# Fitting a nanobody to a charged face of acylphosphatase

How does a binder grip a surface where acids, bases and an aromatic ring sit side by side? This largely helical site on a Verrucomicrobiota acylphosphatase poses that problem, since covering a charge costs it water and usually calls for a partner. All structures and binding effects here are computed, not measured.

Target: MTAKNVLYSGRVQGVGFRYSTKRIASGFDVTGWIKNLPDGRVELLAQALEADELEAFLEDIQQSSLSSHIRQREVNAIAAQPNLRGFSILRD

Starting nanobody: QVQLQESGGGSVQAGGSLRLSCVASGSVSSISAFDWYRQAPGKQRELVAGILRDGDTAYGDFVKGRFTISRDNAKNTVYLQMDSLKPEDTAVYYCAAVIQRYRKGERTYWGHGTQVTVSS

This is the structural model for those sequences.
């Protein structure tokens, strides 16, 4: 089980970023969540059983139509989060 | 393998309403999301609304509660109810159907578009 926290900066709120990420996630065996931050960034927590599955998911986000909205991303390895099921959009 | 046909576009005065429809045919059981996009002359195509298979929805910030997306799975149809229309909503509106395949990337099918014109 491997997990990452990713912070996206740019024109990432109000453009369907969280929705599109959840749509992409349905094509992978990933769990986690995505939410808007008060500072205008988007925060993703994603975990998968295998590291290459997680990396494939993150790469698909970067190669999607969302790429034109991303000015910067910050990727941090984190401890696996217990009791996550599915992939959710958090609404604050 | 998916064909999409939009309808319901037209001309309306500011403050009016339109309801767009999009009927999907072909390999429709694989559709994981329906989206509405719009494109005005000289502007980039932008997401208006989307609906996932599980019912989660999204709207562009410019919608500000004026539009509602819904789907009728029995008819393979997605709708966009557009209320309180403004001249800046004038655009070609495109239906999109997204097929999700495990680790093979997304496949997006596009309709031909329907014109929405809002006069002041």
């Amino acid at each position: 089980m491997t997990a990452k926290n990713v912070l996206y900066s740019g024109r990432v709120q109000g453009v369907g970023f969280r929705y599109s990420t959840k749509r992409i996630a349905s094509g992978f065996d990933v769990t986690g969540w995505i939410k808007n931050l008060p500072d205008g960034r988007v925060e993703l927590l994603a975990q998968a059983l295998e590291a290459d599955e997680l990396e494939a998911f993150l790469e698909d986000i970067q190669q999607s139509s969302l790429s034109s909205h991303i000015r910067q991303r910050e990727v941090n390895a984190i401890a696996a989060q217990p009791n996550l099921r599915g992939f959710s959009i958090l609404r604050d | 393998q998916v064909q999409l046909q939009e309808s319901g576009g037209g001309s309306v005065q500011a403050g009016g309403s339109l309801r767009l429809s999009c009927v999907a045919s072909g390999s429709v059981s694989s559709i994981s999301a329906f989206d509405w996009y719009r494109q005005a002359p000289g502007k980039q195509r932008e997401l208006v609304a989307g609906i996932l298979r599980d019912g989660d929805t999204a709207y562009g910030d410019f919608v500000k509660g004026r539009f509602t997306i819904s789907r009728d799975n029995a008819k393979n149809t997605v709708y966009l109810q557009m209320d309180s229309l403004k001249p800046e909503d004038t655009a070609v509106y495109y239906c999109a159907a997204v097929i999700q395949r495990y680790r093979k990337g997304e496949r997006t099918y596009w309709g031909h578009g329907t014109q929405v014109t809002v006069s002041s």

Numbering runs sequentially along each chain, not by an antibody scheme. Every substitution is made in the binder, on the running best.

## Step 1: Leu52 to Ala and Asp56 to Tyr

Is this variant predicted to improve on the running best?

Result: No, it is on par and is not kept. In CDR2, Leu52 lies against the target's Tyr19, Lys22 and Arg23, whereas Ala only grazes Tyr19. Tyr56 trades a salt bridge to Lys22 for packing on the target's Tyr19 and Ile89, which may offset the losses.

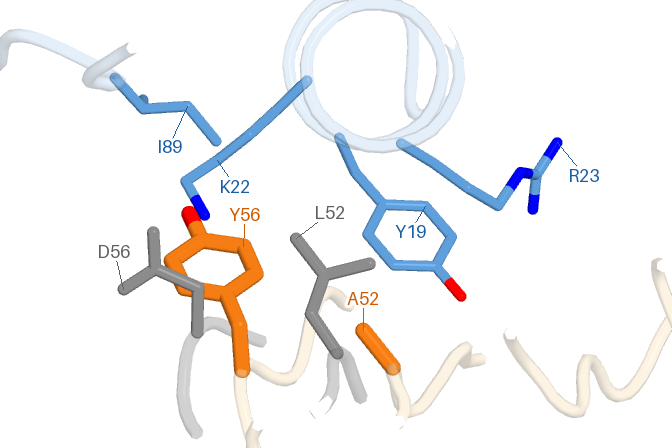
Leu52 to Ala and Asp56 to Tyr, with old side chains gray, new ones orange, and target Tyr19, Lys22, Arg23 and Ile89 blue. These views use one predicted model apiece and draw its polar contacts as dashes; only those that persist from model to model count as bonds in the text.

## Step 2: Leu52 to Met

Does this hurt predicted binding?

Result: No, it is essentially neutral, and Leu stays. Flexible, hydrophobic Met reaches the same three target residues.

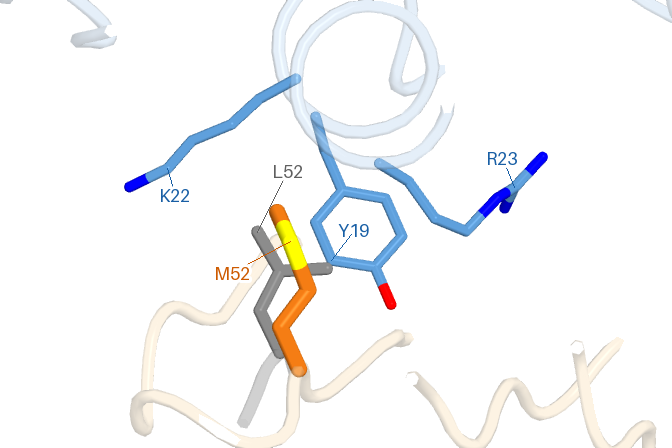
Leu52 to Met beside target Tyr19, Lys22 and Arg23.

## Step 3: Ala58 to Val

Is this CDR2 substitution expected to be deleterious?

Result: No, it is advantageous and is carried forward. Both side chains contact the target's Tyr19, but Val probably covers the ring better. The binder's Asp56 also gains packing on target Ile89, while its Asp35 and Asp61 lose packing on target Tyr19 and Gly14, respectively.

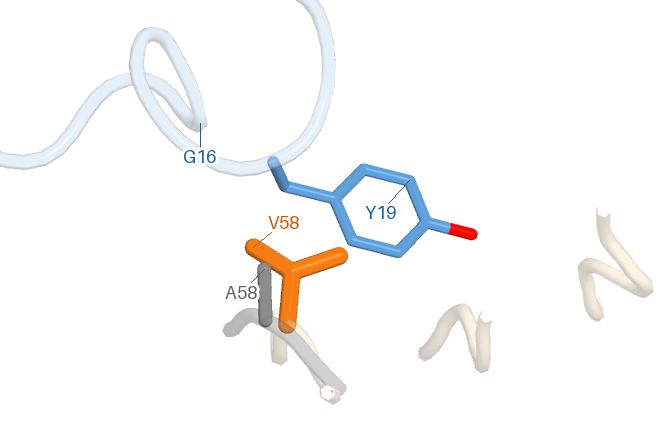
Ala58 to Val beside target Gly16 and Tyr19.

## Step 4: Leu52 to Phe

What binding outcome is expected relative to the running best?

Result: Binding is likely impaired, so Leu stays. Phe keeps Leu's three partners, but its bulk seems to shift its neighbours. Despite gains elsewhere, the binder loses Ile51's backbone hydrogen bond to target Tyr19, and the packing of Ala33 and Glu106 on target Arg23.

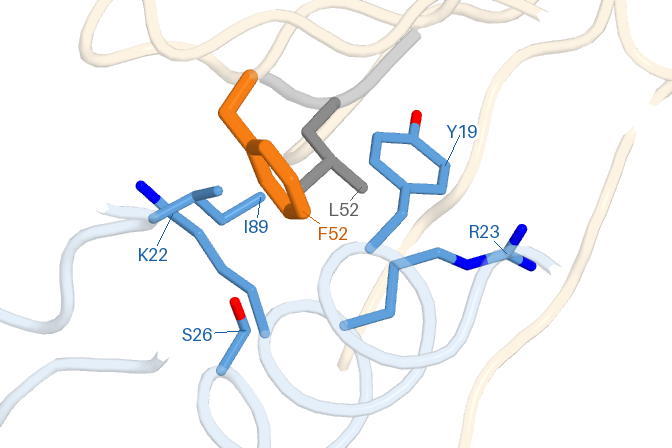
Leu52 to Phe with target Tyr19, Lys22, Arg23, Ser26 and Ile89.

## Step 5: Arg101 to Ser

Would you expect this to destabilise the complex?

Result: No, stability likely stays the same, and Arg is retained. Either side chain at this CDR3 position merely brushes the target's Gly27. Two neighbouring contacts with target Arg23 disappear at no evident cost.

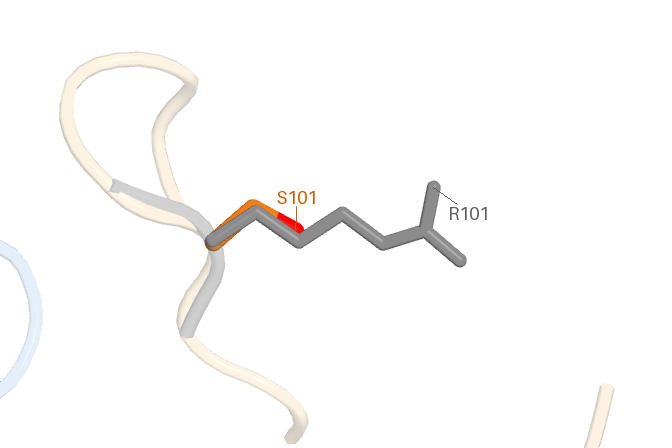
Arg101 to Ser, with no target residue close enough to draw.

## Step 6: Leu52 to Phe and Arg101 to Asp

Is this pair a predicted improvement?

Result: No, it is a setback and is dropped. Asp101, like Arg, hardly meets the target, and the binder's Ile51 again loses its hydrogen bond to target Tyr19. Phe52 is the likely cause, since it is also unfavourable alone.

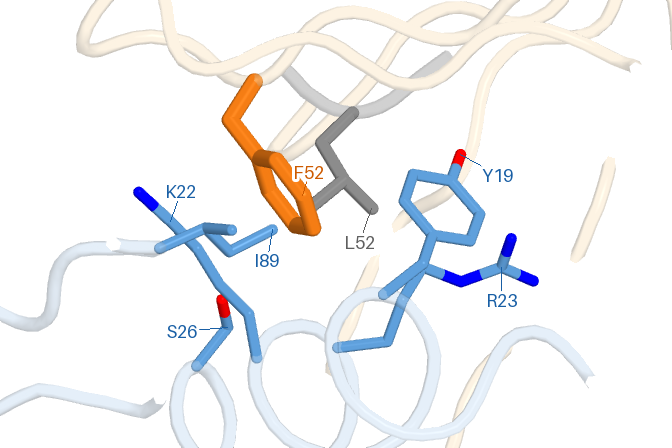
Leu52 to Phe with target Tyr19, Lys22, Arg23, Ser26 and Ile89.

## Step 7: Asp56 to Gly

Does modelled binding suffer?

Result: Yes, severely, so Asp stays. Gly gives up both the salt bridge to target Lys22 and the packing on Ile89. Tyr, tolerated in step 1 alongside Ala52, also lacks the charge but supplies packing. Gly offers neither and may loosen the loop.

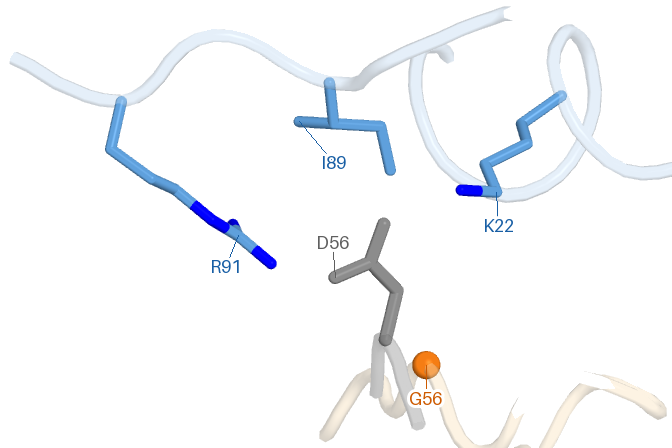
Asp56 to Gly near target Lys22, Ile89 and Arg91.

## Step 8: Leu52 to Val

Is Val predicted to be deleterious here?

Result: Yes, strongly, and it is dropped. Val keeps the target's Tyr19 but no longer reaches Lys22 or Arg23. Short reach may not be the whole story, because Ala is tolerated in step 1. Tyr56 may compensate there, or Val's branching near the backbone may fit poorly.

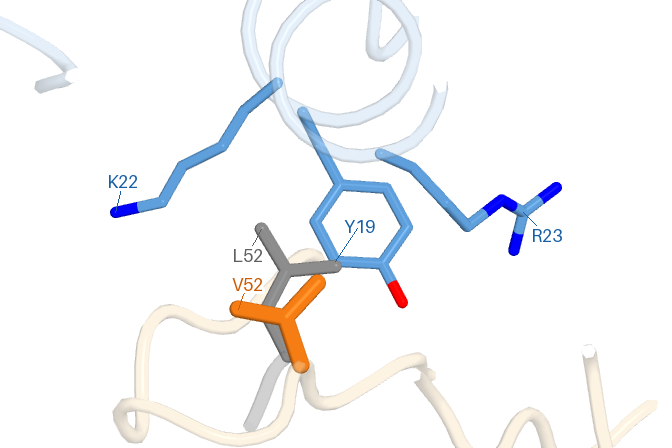
Leu52 to Val beside target Tyr19, Lys22 and Arg23.

## Step 9: Asp35 to Val

How should binding compare with the running best?

Result: It is likely much impaired, so Asp stays. This CDR1 carboxylate hydrogen-bonds to the target's Tyr19 and forms a salt bridge with Arg23. Val can do neither, and the backbone bond from the binder's Ile51 to Tyr19 goes too.

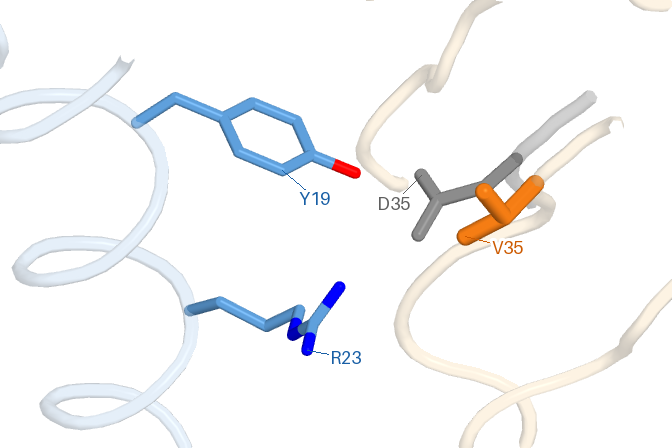
Asp35 to Val beside target Tyr19 and Arg23.

## Step 10: Arg53 to Lys

Would you expect a less stable complex?

Result: No, stability is likely unchanged, and Arg is retained. The swap preserves the charge, and neither side chain at this CDR2 position touches the target consistently.

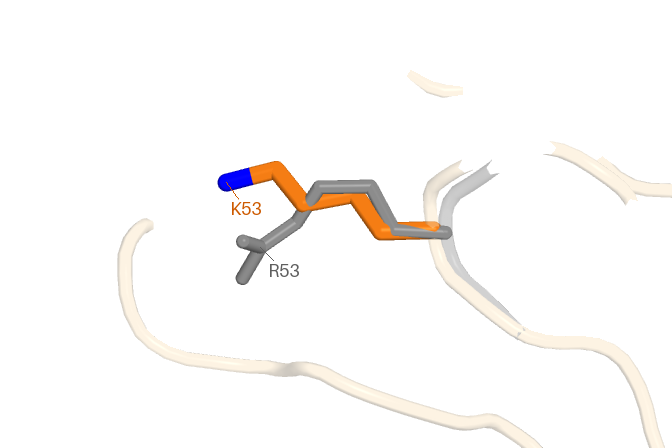
Arg53 to Lys, with no target residue near enough to show.

## Step 11: Ile51 to Phe and Glu106 to Gln

Does the prediction favour this variant over the running best?

Result: No, it falls far behind and is dropped. Phe51 keeps the backbone bond to target Tyr19. In CDR3, Gln106 replaces Glu's salt bridge and packing on target Arg23 with a hydrogen bond. The lost charge is a plausible cause, but Phe's bulk could also contribute.

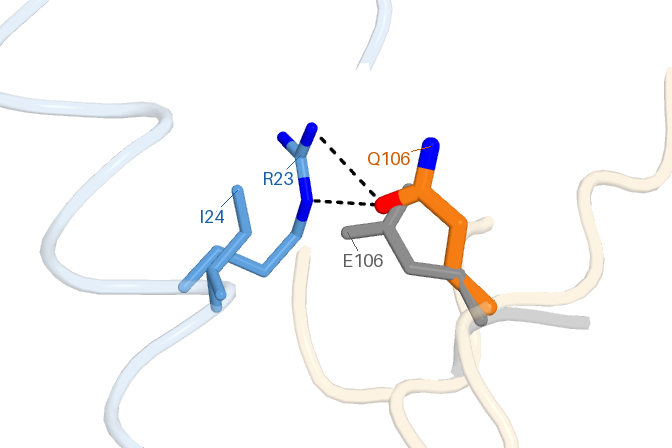
Glu106 to Gln beside target Arg23 and Ile24.

## Step 12: Val58 to Asn and Gln100 to Tyr

Do these substitutions hurt predicted binding?

Result: Yes, greatly, and neither is kept. Asn58 still meets target Tyr19, though with a polar group. In CDR3, Tyr100 gives up Gln's contacts with target Arg23 to pack on Ile24, Gly27 and Phe28 and hydrogen-bond to Asp60. Meanwhile the binder's Arg103 loses its backbone bond to Gly27. Either substitution could be responsible.

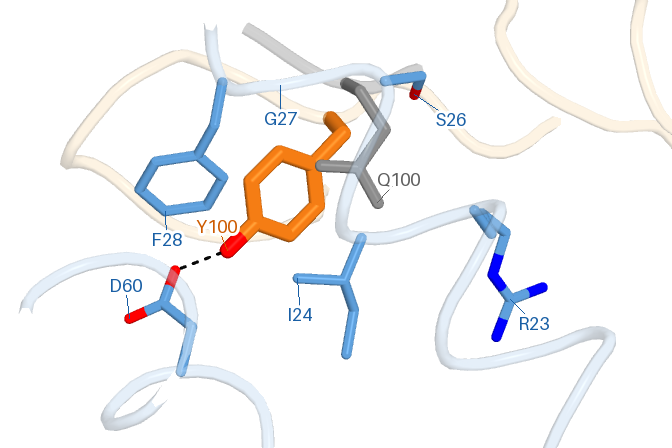
Gln100 to Tyr with target Arg23, Ile24, Ser26, Gly27, Phe28 and Asp60.

## Step 13: Ala33 to Ser and Gly105 to Arg

Is this pair deleterious to modelled binding?

Result: No, it is advantageous, and both are carried forward. In CDR1, Ser33 hydrogen-bonds to the target's Arg23, where Ala only packed. The binder's Ser32 now rests on that arginine too, while Gln100 leaves it. Arg105 in CDR3 just grazes target Asp60, where Gly made no steady contact. The new hydrogen bond or the added charge could explain the gain.

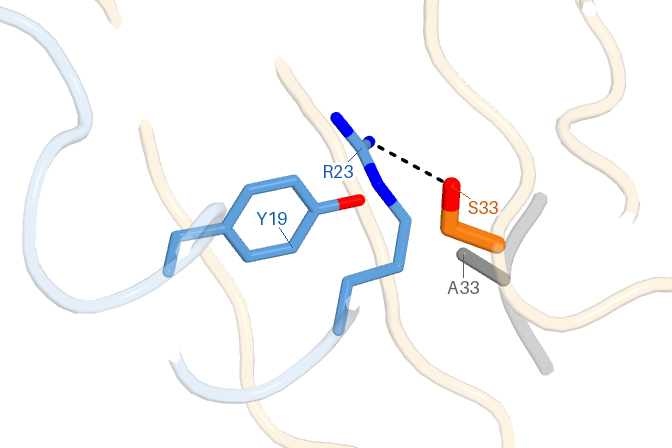
Ala33 to Ser beside target Tyr19 and Arg23.

## Step 14: Val58 to Ile and Gln100 to Lys

What is the expected effect on binding?

Result: It is likely improved, and both are carried forward. Ile58 keeps a hydrophobic contact with target Tyr19. Gln100 by now packs only on target Gly27, whereas Lys also lies along Ile24 and Phe28 and forms a salt bridge with Asp60. A flexible chain with a charged tip plausibly suits this patch, though neither substitution is tested alone.

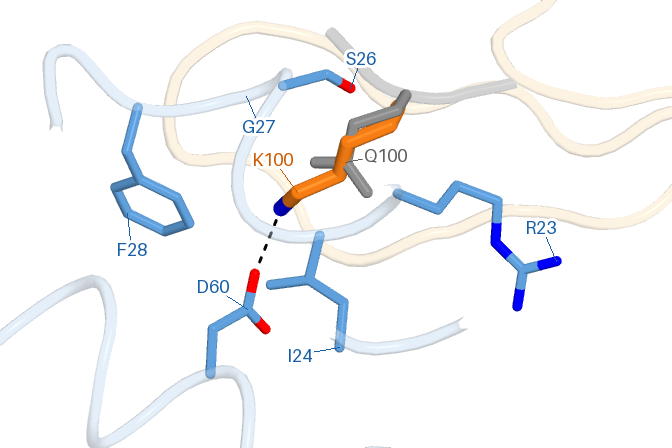
Gln100 to Lys with target Arg23, Ile24, Ser26, Gly27, Phe28 and Asp60.

## Step 15: Ser33 to Leu

Would you expect this to destabilise the complex?

Result: Yes, it is likely much less stable, so Ser stays. No reliable binding arrangement emerges, so the new contacts are unknown. Leu cannot make Ser's hydrogen bond to target Arg23, but neither can the earlier Ala, which points to crowding.

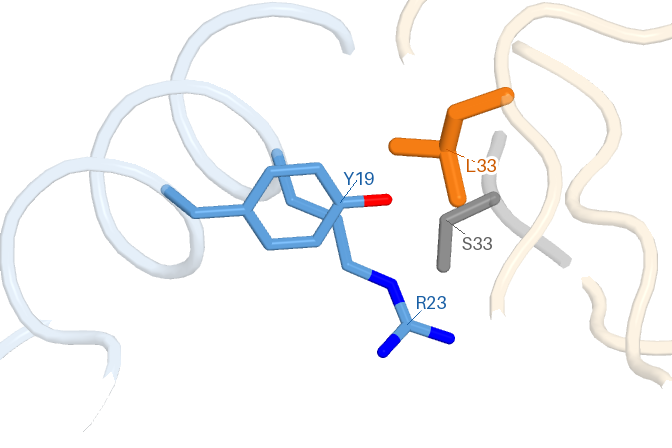
Ser33 to Leu beside target Tyr19 and Arg23.

## Step 16: Asp35 to Phe

Is this variant predicted to beat the running best?

Result: No, it is far worse and is dropped. Its placement on the target is too uncertain to read contacts from. Like Val, Phe cannot replace Asp's polar bonds to target Tyr19 and Arg23, and it adds bulk.

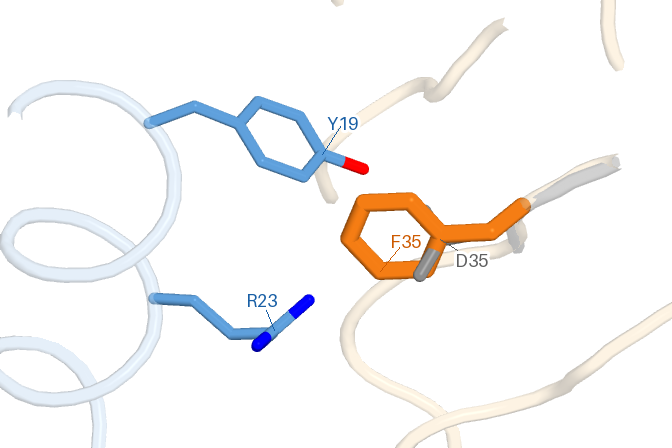
Asp35 to Phe, laid onto the earlier design's pose, beside target Tyr19 and Arg23.

## What this target wants

The overall best design comes from step 14 and carries Ser33, Ile58, Lys100 and Arg105. Its interface is confidently modelled, and it is predicted to bind far better than the start.

Final nanobody: QVQLQESGGGSVQAGGSLRLSCVASGSVSSISSFDWYRQAPGKQRELVAGILRDGDTIYGDFVKGRFTISRDNAKNTVYLQMDSLKPEDTAVYYCAAVIKRYRKRERTYWGHGTQVTVSS

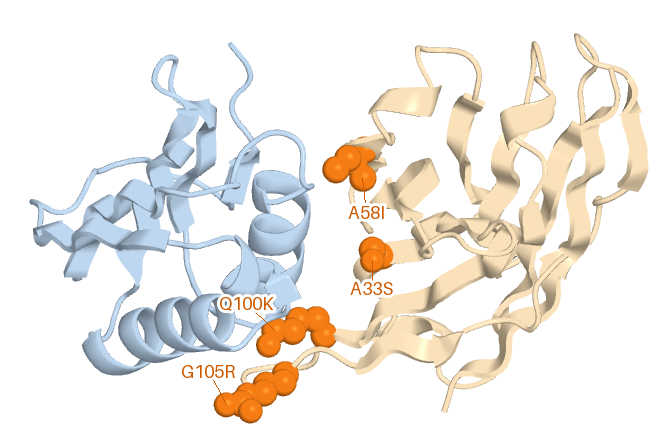
The final complex, with target pale blue, binder pale orange and side chains that differ from the start as orange spheres.

The predictions favour acids facing the target's basic residues: binder Asp35 and Glu106 at Arg23, and Asp54 and Asp56 at Lys22. They also favour a small residue at binder position 33, Leu or Met at 52, and Val or Ile at 58 against target Tyr19.

At the acidic end of the site, the favoured design pairs binder Lys100 with target Asp60, and binder Arg103 with target Asp52 and Glu53. Binder Tyr102 packs on target Phe28 and hydrogen-bonds to Glu53. Positions 54, 102 and 103 are never varied, so their roles rest on modelled contacts alone.

Binder positions 53 and 101 show little sensitivity to the substitutions tried. The predictions argue against bulk at 33, hydrophobic replacements for Asp35, Phe or Val at 52, and Gly at 56.